# Changing a nanobody against a DUF695 domain

A phenylalanine sits on a helix of the DUF695 domain-containing protein from Paenibacillaceae, offering a greasy surface beside an open strand edge. Our binder, a 121-residue nanobody, lays its CDR3 loop along that edge.

Target sequence: MSDQWKVYLSKSKTLIRVDVGIIEDVPINDAVTLLEVNIKSRSFFSKKLDNELVGKVEDEIDSHLTDLDFVVGAITYADSKSFYYYTKQKDLLFNMLNKVLSKYKKLKCVISIGDDPNWQFYLENLYPDDLKSN

Starting nanobody: QVQLVESGGGLVQAGGSLRLSCTASGYTSGITIMAWYRQAPGKERELVAAISKGGTIKYADSVKGRFTISRDNTKNTVSLQMDSLKPEDTAVYYCNAVIETEDGSLEFKFWGQGTQVTVSS

Predicted structure:
Amino acid sequence: MSDQWKVYLSKSKTLIRVDVGIIEDVPINDAVTLLEVNIKSRSFFSKKLDNELVGKVEDEIDSHLTDLDFVVGAITYADSKSFYYYTKQKDLLFNMLNKVLSKYKKLKCVISIGDDPNWQFYLENLYPDDLKSN
Amino acid sequence: QVQLVESGGGLVQAGGSLRLSCTASGYTSGITIMAWYRQAPGKERELVAAISKGGTIKYADSVKGRFTISRDNTKNTVSLQMDSLKPEDTAVYYCNAVIETEDGSLEFKFWGQGTQVTVSS
Repeated sequence: MSDQWKVYLSKSKTLIRVDVGIIEDVPINDAVTLLEVNIKSRSFFSKKLDNELVGKVEDEIDSHLTDLDFVVGAITYADSKSFYYYTKQKDLLFNMLNKVLSKYKKLKCVISIGDDPNWQFYLENLYPDDLKSN
Repeated sequence: QVQLVESGGGLVQAGGSLRLSCTASGYTSGITIMAWYRQAPGKERELVAAISKGGTIKYADSVKGRFTISRDNTKNTVSLQMDSLKPEDTAVYYCNAVIETEDGSLEFKFWGQGTQVTVSS
């Protein structure tokens, strides 16, 4: 994790938090797997997300990450929140996420996993357009 | 973990046909849904067709009657037959596989790298 984080609103008015300095710290082709963890409420009476509970989930995930896992950003939607990771160890990270997230039965968690060796999602969907070189 | 490999993309003239194929490997016994999504430049990824392990099928309205999804559970393969192709079908097509826990609190979505389909006028 670098010390260069930005918070901004996307064109679709979602709140984006992104590590804009991380690309200088991670070699291309080493952390080729992108994971998204999308979290929403399972409440019968309210779709409102419990931000304190989601913060506990984020903290627990962060406590298990190694130097082979890279936190790159988050997107906050009206009724859900997504966290984004690149990793060199997809099988270990998958197993850890399964163990951690299965404990939070009040939440619906969707883990999306795919290869993105050029970090195209980070560059096109998280990195602010106004910071890109002309 | 699940790995997905797509094939069958390419360049075709409008009115033509293509058949996409996707084979899943790894932990495939837990896969409940296989699907095709597509993404054109500057647009969001959209569902094209999905098929459950039990054979329930869903299509996007824009492809109904032209596209046919099928699934071979023995070979863990999903196919998309695309007929009567239009230039608007031009996109990268992604295979998707879904595993859901029994209580429904946790869902895993695995994505392939995509295969390009280009339909010329």

Numbering is sequential along each chain, not an antibody scheme. All structures and binding effects here are model predictions, and experiments might disagree.

At the start, binder residues 105, 107, 109 and 111 form backbone hydrogen bonds with the target strand at C109, I111 and I113. Between them, binder L106, F108 and F110 face the helix carrying target F94, N98 and L101. Each design modifies the incumbent, the best design so far.

## 1. Position 105

Design 1 changes S to E at position 105. By the model's reckoning, it is a weaker binder than the incumbent. The glutamate keeps serine's backbone bond to target C109 and gains a salt bridge to target K105, but binder D103 loses its bridge to that lysine. The new charge may merely compete for a partner already taken.

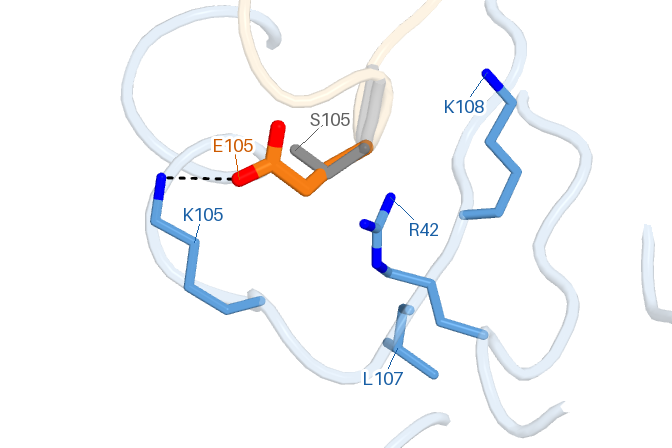
S to E at position 105 near target R42 and K105, with the old side chain gray, the new one orange and target residues blue. The close-ups each come from a single predicted structure, whose polar contacts are dashed; the text counts only contacts that most of the models share.

## 2. Position 109

Design 2 changes K to A at position 109. The predicted effect on binding is about nil, so lysine stays. Alanine loses contact with target V110 but still touches S112 and keeps the backbone bonds to I111 and I113. This suggests that the backbone does most of the work here.

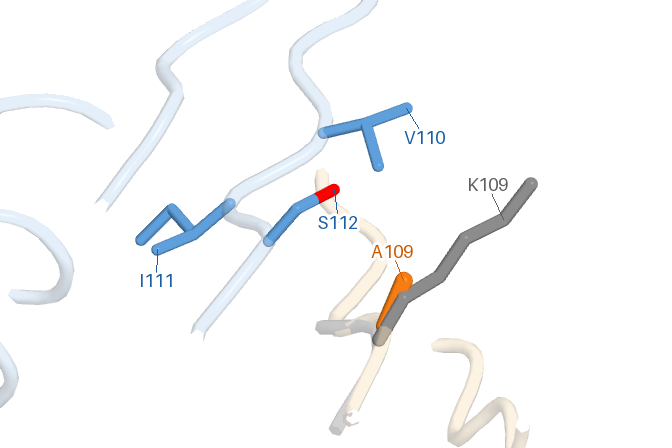
K to A at position 109, with target V110, I111 and S112.

## 3. Positions 104, 106 and 110

Design 3 changes G to V at position 104, L to M at 106 and F to Y at 110. The modelled interface is plausibly more stable, and this becomes the incumbent.

Valine keeps the backbone bond to target K108 and may stiffen the loop. Flexible methionine retains leucine's contacts with target N98, L101, C109 and I111 and also reaches S102. Tyrosine stays against target I113 but leaves F94. In the framework, binder Q39 and E44 gain hydrogen bonds to target N125 and S12, while CDR3 loses its contacts with target R42 and the salt bridge from binder E100 to target K108. No single change can take the credit.

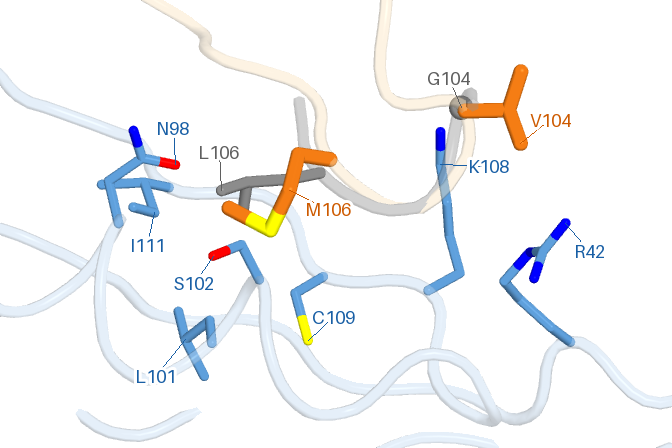
L to M at position 106 and G to V at 104, with target L101, S102 and K108.

## 4. Positions 106, 107 and 110

Design 4 changes M to L at position 106, E to K at 107 and Y to F at 110. Once these are made, the predicted interaction is severely undermined. Most contacts survive, and F110 regains target F94, but binder V104 loses its bond to target K108. That lysine paired with binder E107 in the starting design, so a positive charge at 107 may repel it, though the two reversions could also contribute.

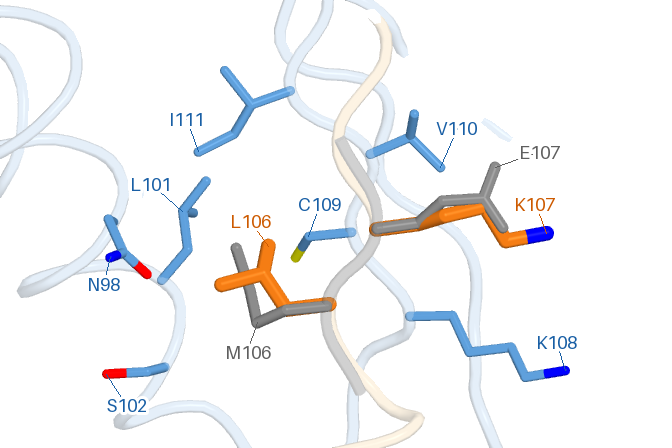
M to L at position 106 and E to K at 107, with target L101, K108 and V110.

## 5. Position 105

Design 5 changes S to I at position 105. The model rates it a far weaker binder than the incumbent. Isoleucine keeps the backbone bond and touches target R42, but neighbouring binder M106 loses target N98 and S102. With glutamate also unfavorable, this position seems to prefer a small side chain.

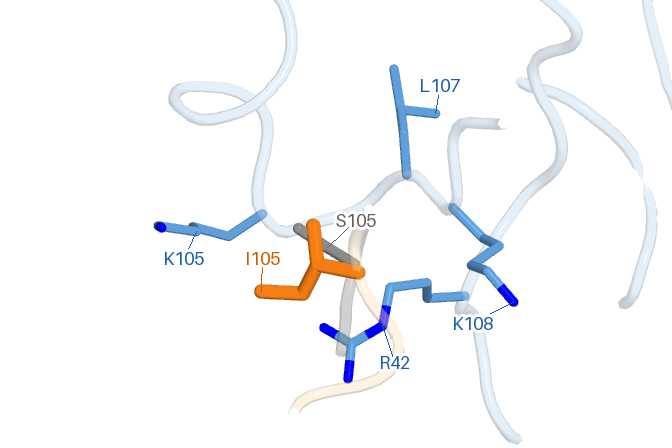
S to I at position 105, with target R42, K105 and K108.

## 6. Position 108

Design 6 changes F to Y at position 108. The prediction is enhanced binding, making this the incumbent. The ring still lies against target F94, N98 and I111, and tyrosine adds a hydrogen bond to N98, although binder M106 loses contact with that residue. A ring bearing a hydroxyl plausibly suits a greasy patch with a polar rim.

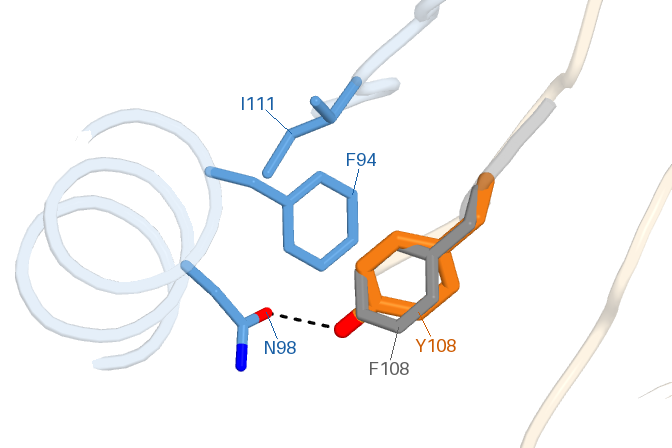
F to Y at position 108, with target F94, N98 and I111.

## 7. Positions 107, 108 and 110

Design 7 changes E to L at position 107, Y to F at 108 and Y to D at 110. The modelled interface is much less stable. The nanobody shifts, and residue 107 bonds to target I111 and I113 instead of C109 and I111, as though the strand has slipped. Residue 108 loses target N98, while the aspartate leaves target I113 and only grazes the like-charged D115.

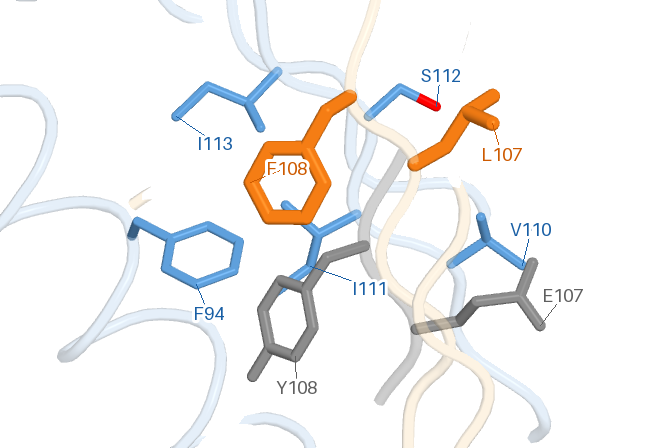
E to L at position 107 and Y to F at 108 near target F94, I111 and I113, with the old binder laid onto the new pose.

## 8. Positions 103, 108 and 109

Design 8 changes D to E at position 103, Y to K at 108 and K to N at 109. The predicted interaction is greatly weakened. The model cannot place the nanobody reliably, so there are no new contacts to read. Swapping the ring beside target F94 for a charge is one likely cause.

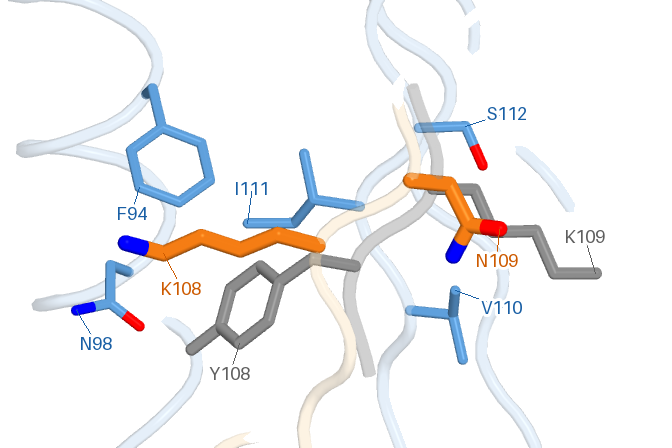
K to N at position 109 and Y to K at 108, with target F94, N98 and S112.

## 9. Positions 104, 106 and 110

Design 9 changes V to G at position 104, M to L at 106 and Y to F at 110. It is computed to bind far more weakly than the incumbent. The pose moves, glycine loses the bond to target K108, leucine misses target S102, and the framework bonds to target N125 and S12 vanish. Because this undoes design 3, it supports those changes as a group.

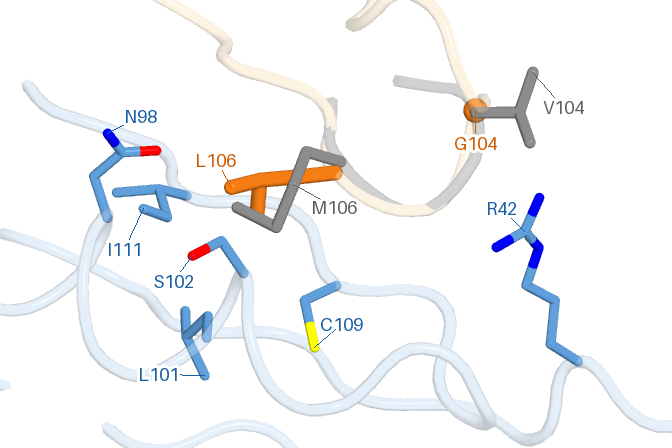
M to L at position 106 and V to G at 104, with target R42, L101 and S102.

## 10. Positions 105, 107 and 108

Design 10 changes S to V at position 105, E to Y at 107 and Y to Q at 108. The predicted call is sharply reduced binding, and no dependable pose emerges. Valine branches like the isoleucine of design 5, and glutamine removes the ring beside target F94, so either could be responsible, as could the bulk at 107.

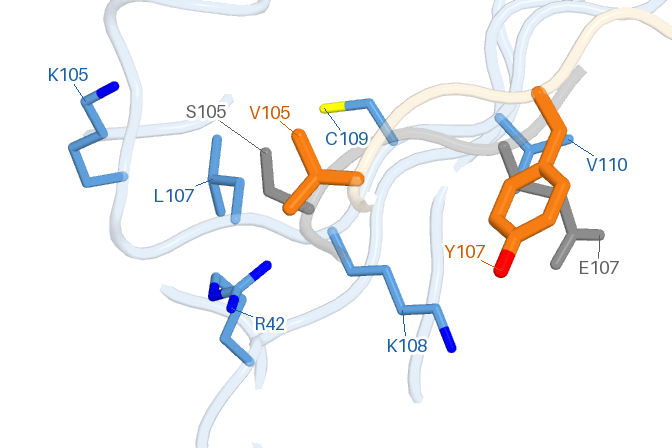
S to V at position 105 and E to Y at 107, with target R42, K108 and V110.

## 11. Positions 56, 106 and 109

Design 11 changes T to G at position 56, M to L at 106 and K to Y at 109. The interface is predicted to be far less stable. Residue 56, in CDR2, has no lasting target contact either way, and tyrosine keeps lysine's partners. Leucine trades target S102 for N98, and binder Q1 leaves target F94. These small differences do not explain so large a drop.

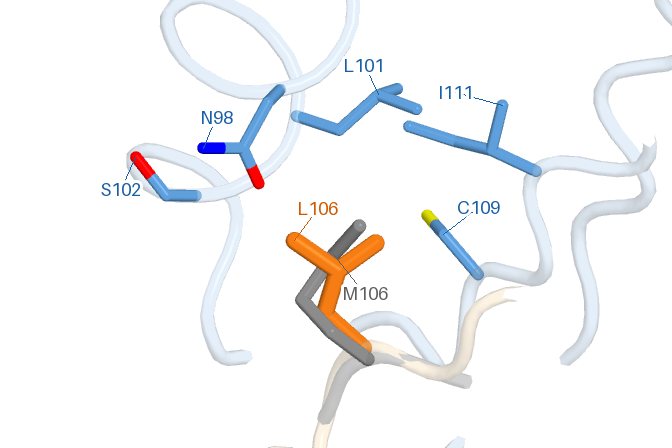
M to L at position 106, with target N98, L101 and S102.

## 12. Positions 106, 107 and 110

Design 12 changes M to R at position 106, E to I at 107 and Y to S at 110. With these in place, the modelled interaction is badly undermined, and the nanobody's placement is uncertain. Arginine probably suits the greasy surface of target L101 and I111 poorly, and serine offers little to cover target I113.

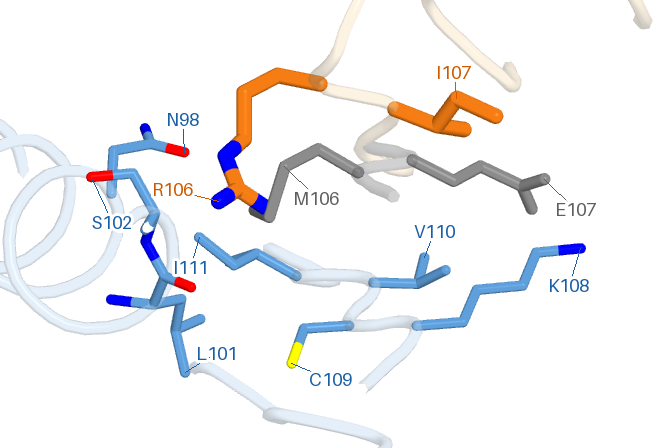
M to R at position 106 and E to I at 107, with target L101, V110 and I111.

## 13. Positions 104, 107 and 110

Design 13 changes V to I at position 104, E to Q at 107 and Y to E at 110. By the model's estimate, it is a much weaker binder. Each new residue keeps its predecessor's contacts, though binder Y108 sits less closely against target N98. Contacts say little here, but losing the charge near target K108 or placing one against target I113 could be costly.

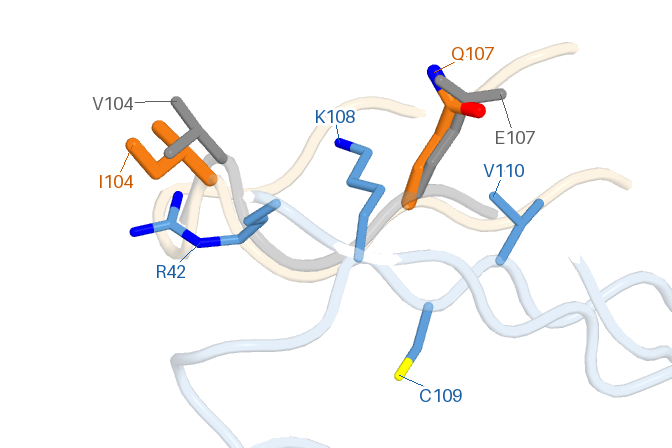
E to Q at position 107 and V to I at 104, with target R42, K108 and V110.

## 14. Positions 108, 109 and 110

Design 14 changes Y to P at position 108, K to G at 109 and Y to F at 110. Predicted binding falls steeply, with no trustworthy pose. Proline disrupts strands and glycine loosens them, so the pair probably spoils the backbone pairing with target I111 and I113.

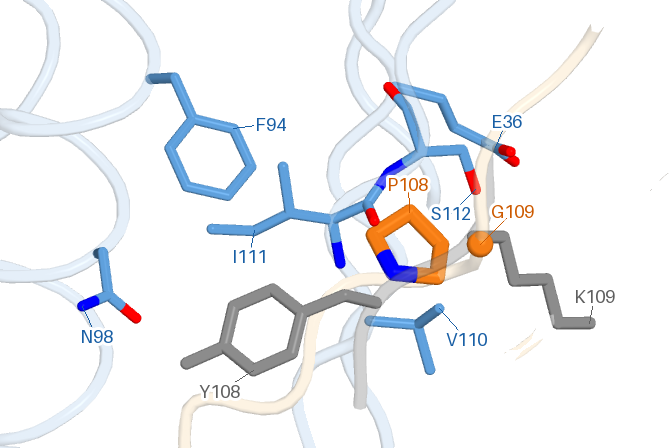
Y to P at position 108 and K to G at 109 near target F94, I111 and S112, with the variant laid onto the earlier design's pose.

## 15. Positions 104, 109 and 110

Design 15 changes V to E at position 104, K to F at 109 and Y to S at 110. The computed interface is far less stable, and the model settles on no clear arrangement. As in design 12, the ring over target I113 is gone, though the other changes may matter too.

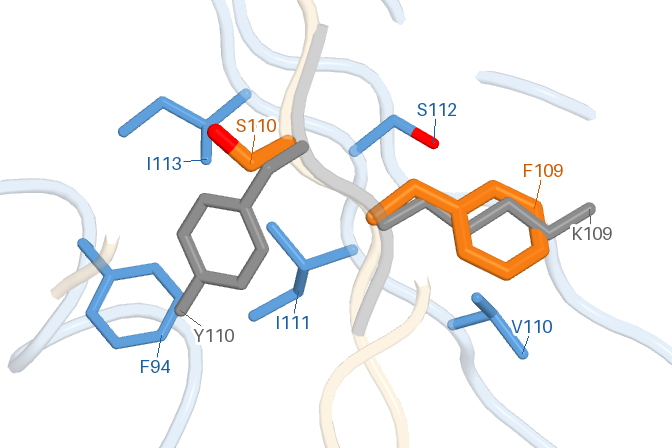
K to F at position 109 and Y to S at 110, with target V110, S112 and I113.

## 16. Position 108

Design 16 changes Y to E at position 108. Once it is made, the predicted interaction is much weaker. Glutamate still touches target F94 but loses I111 and N98, hydrogen bond included. This lone change suggests that polarity cannot substitute for the ring.

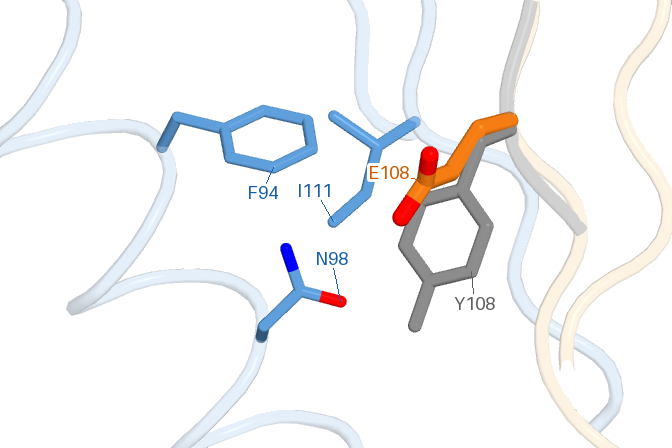
Y to E at position 108, with target F94, N98 and I111.

## What this target wants

The best overall is design 6, predicted to bind far better than the start. It carries G to V at position 104, L to M at 106, F to Y at 108 and F to Y at 110.

Final nanobody: QVQLVESGGGLVQAGGSLRLSCTASGYTSGITIMAWYRQAPGKERELVAAISKGGTIKYADSVKGRFTISRDNTKNTVSLQMDSLKPEDTAVYYCNAVIETEDVSMEYKYWGQGTQVTVSS

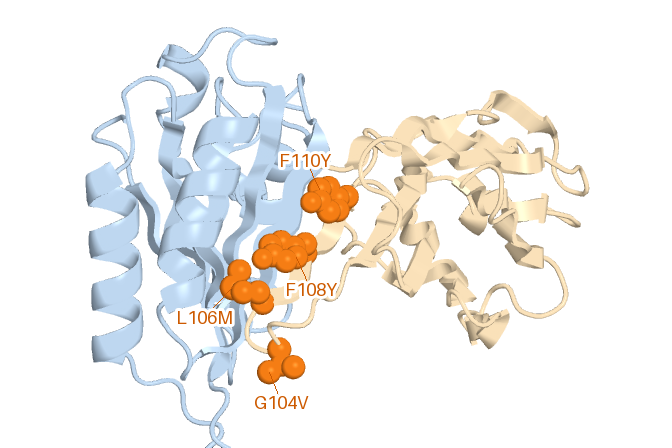
The whole final complex, target pale blue and binder pale orange, with side chains that differ from the start as orange spheres.

The predictions favor a CDR3 that extends the target's sheet, with binder residues 105, 107, 109 and 111 pairing along target C109 to I113. The clearest side-chain preferences are tyrosine at 108, covering target F94 and I111 while bonding to N98, and small serine at 105. Valine at 104, methionine at 106 against target L101, and tyrosine at 110 over target I113 are favored as a set. Glutamate at 107 is worth keeping, though it is never changed alone, while 109 tolerates alanine.

The predictions disfavor bulk at 105 and loss of the ring at 108. Less certainly, they also argue against charged or small polar residues at 106 and 110, and against proline or glycine within the paired strand.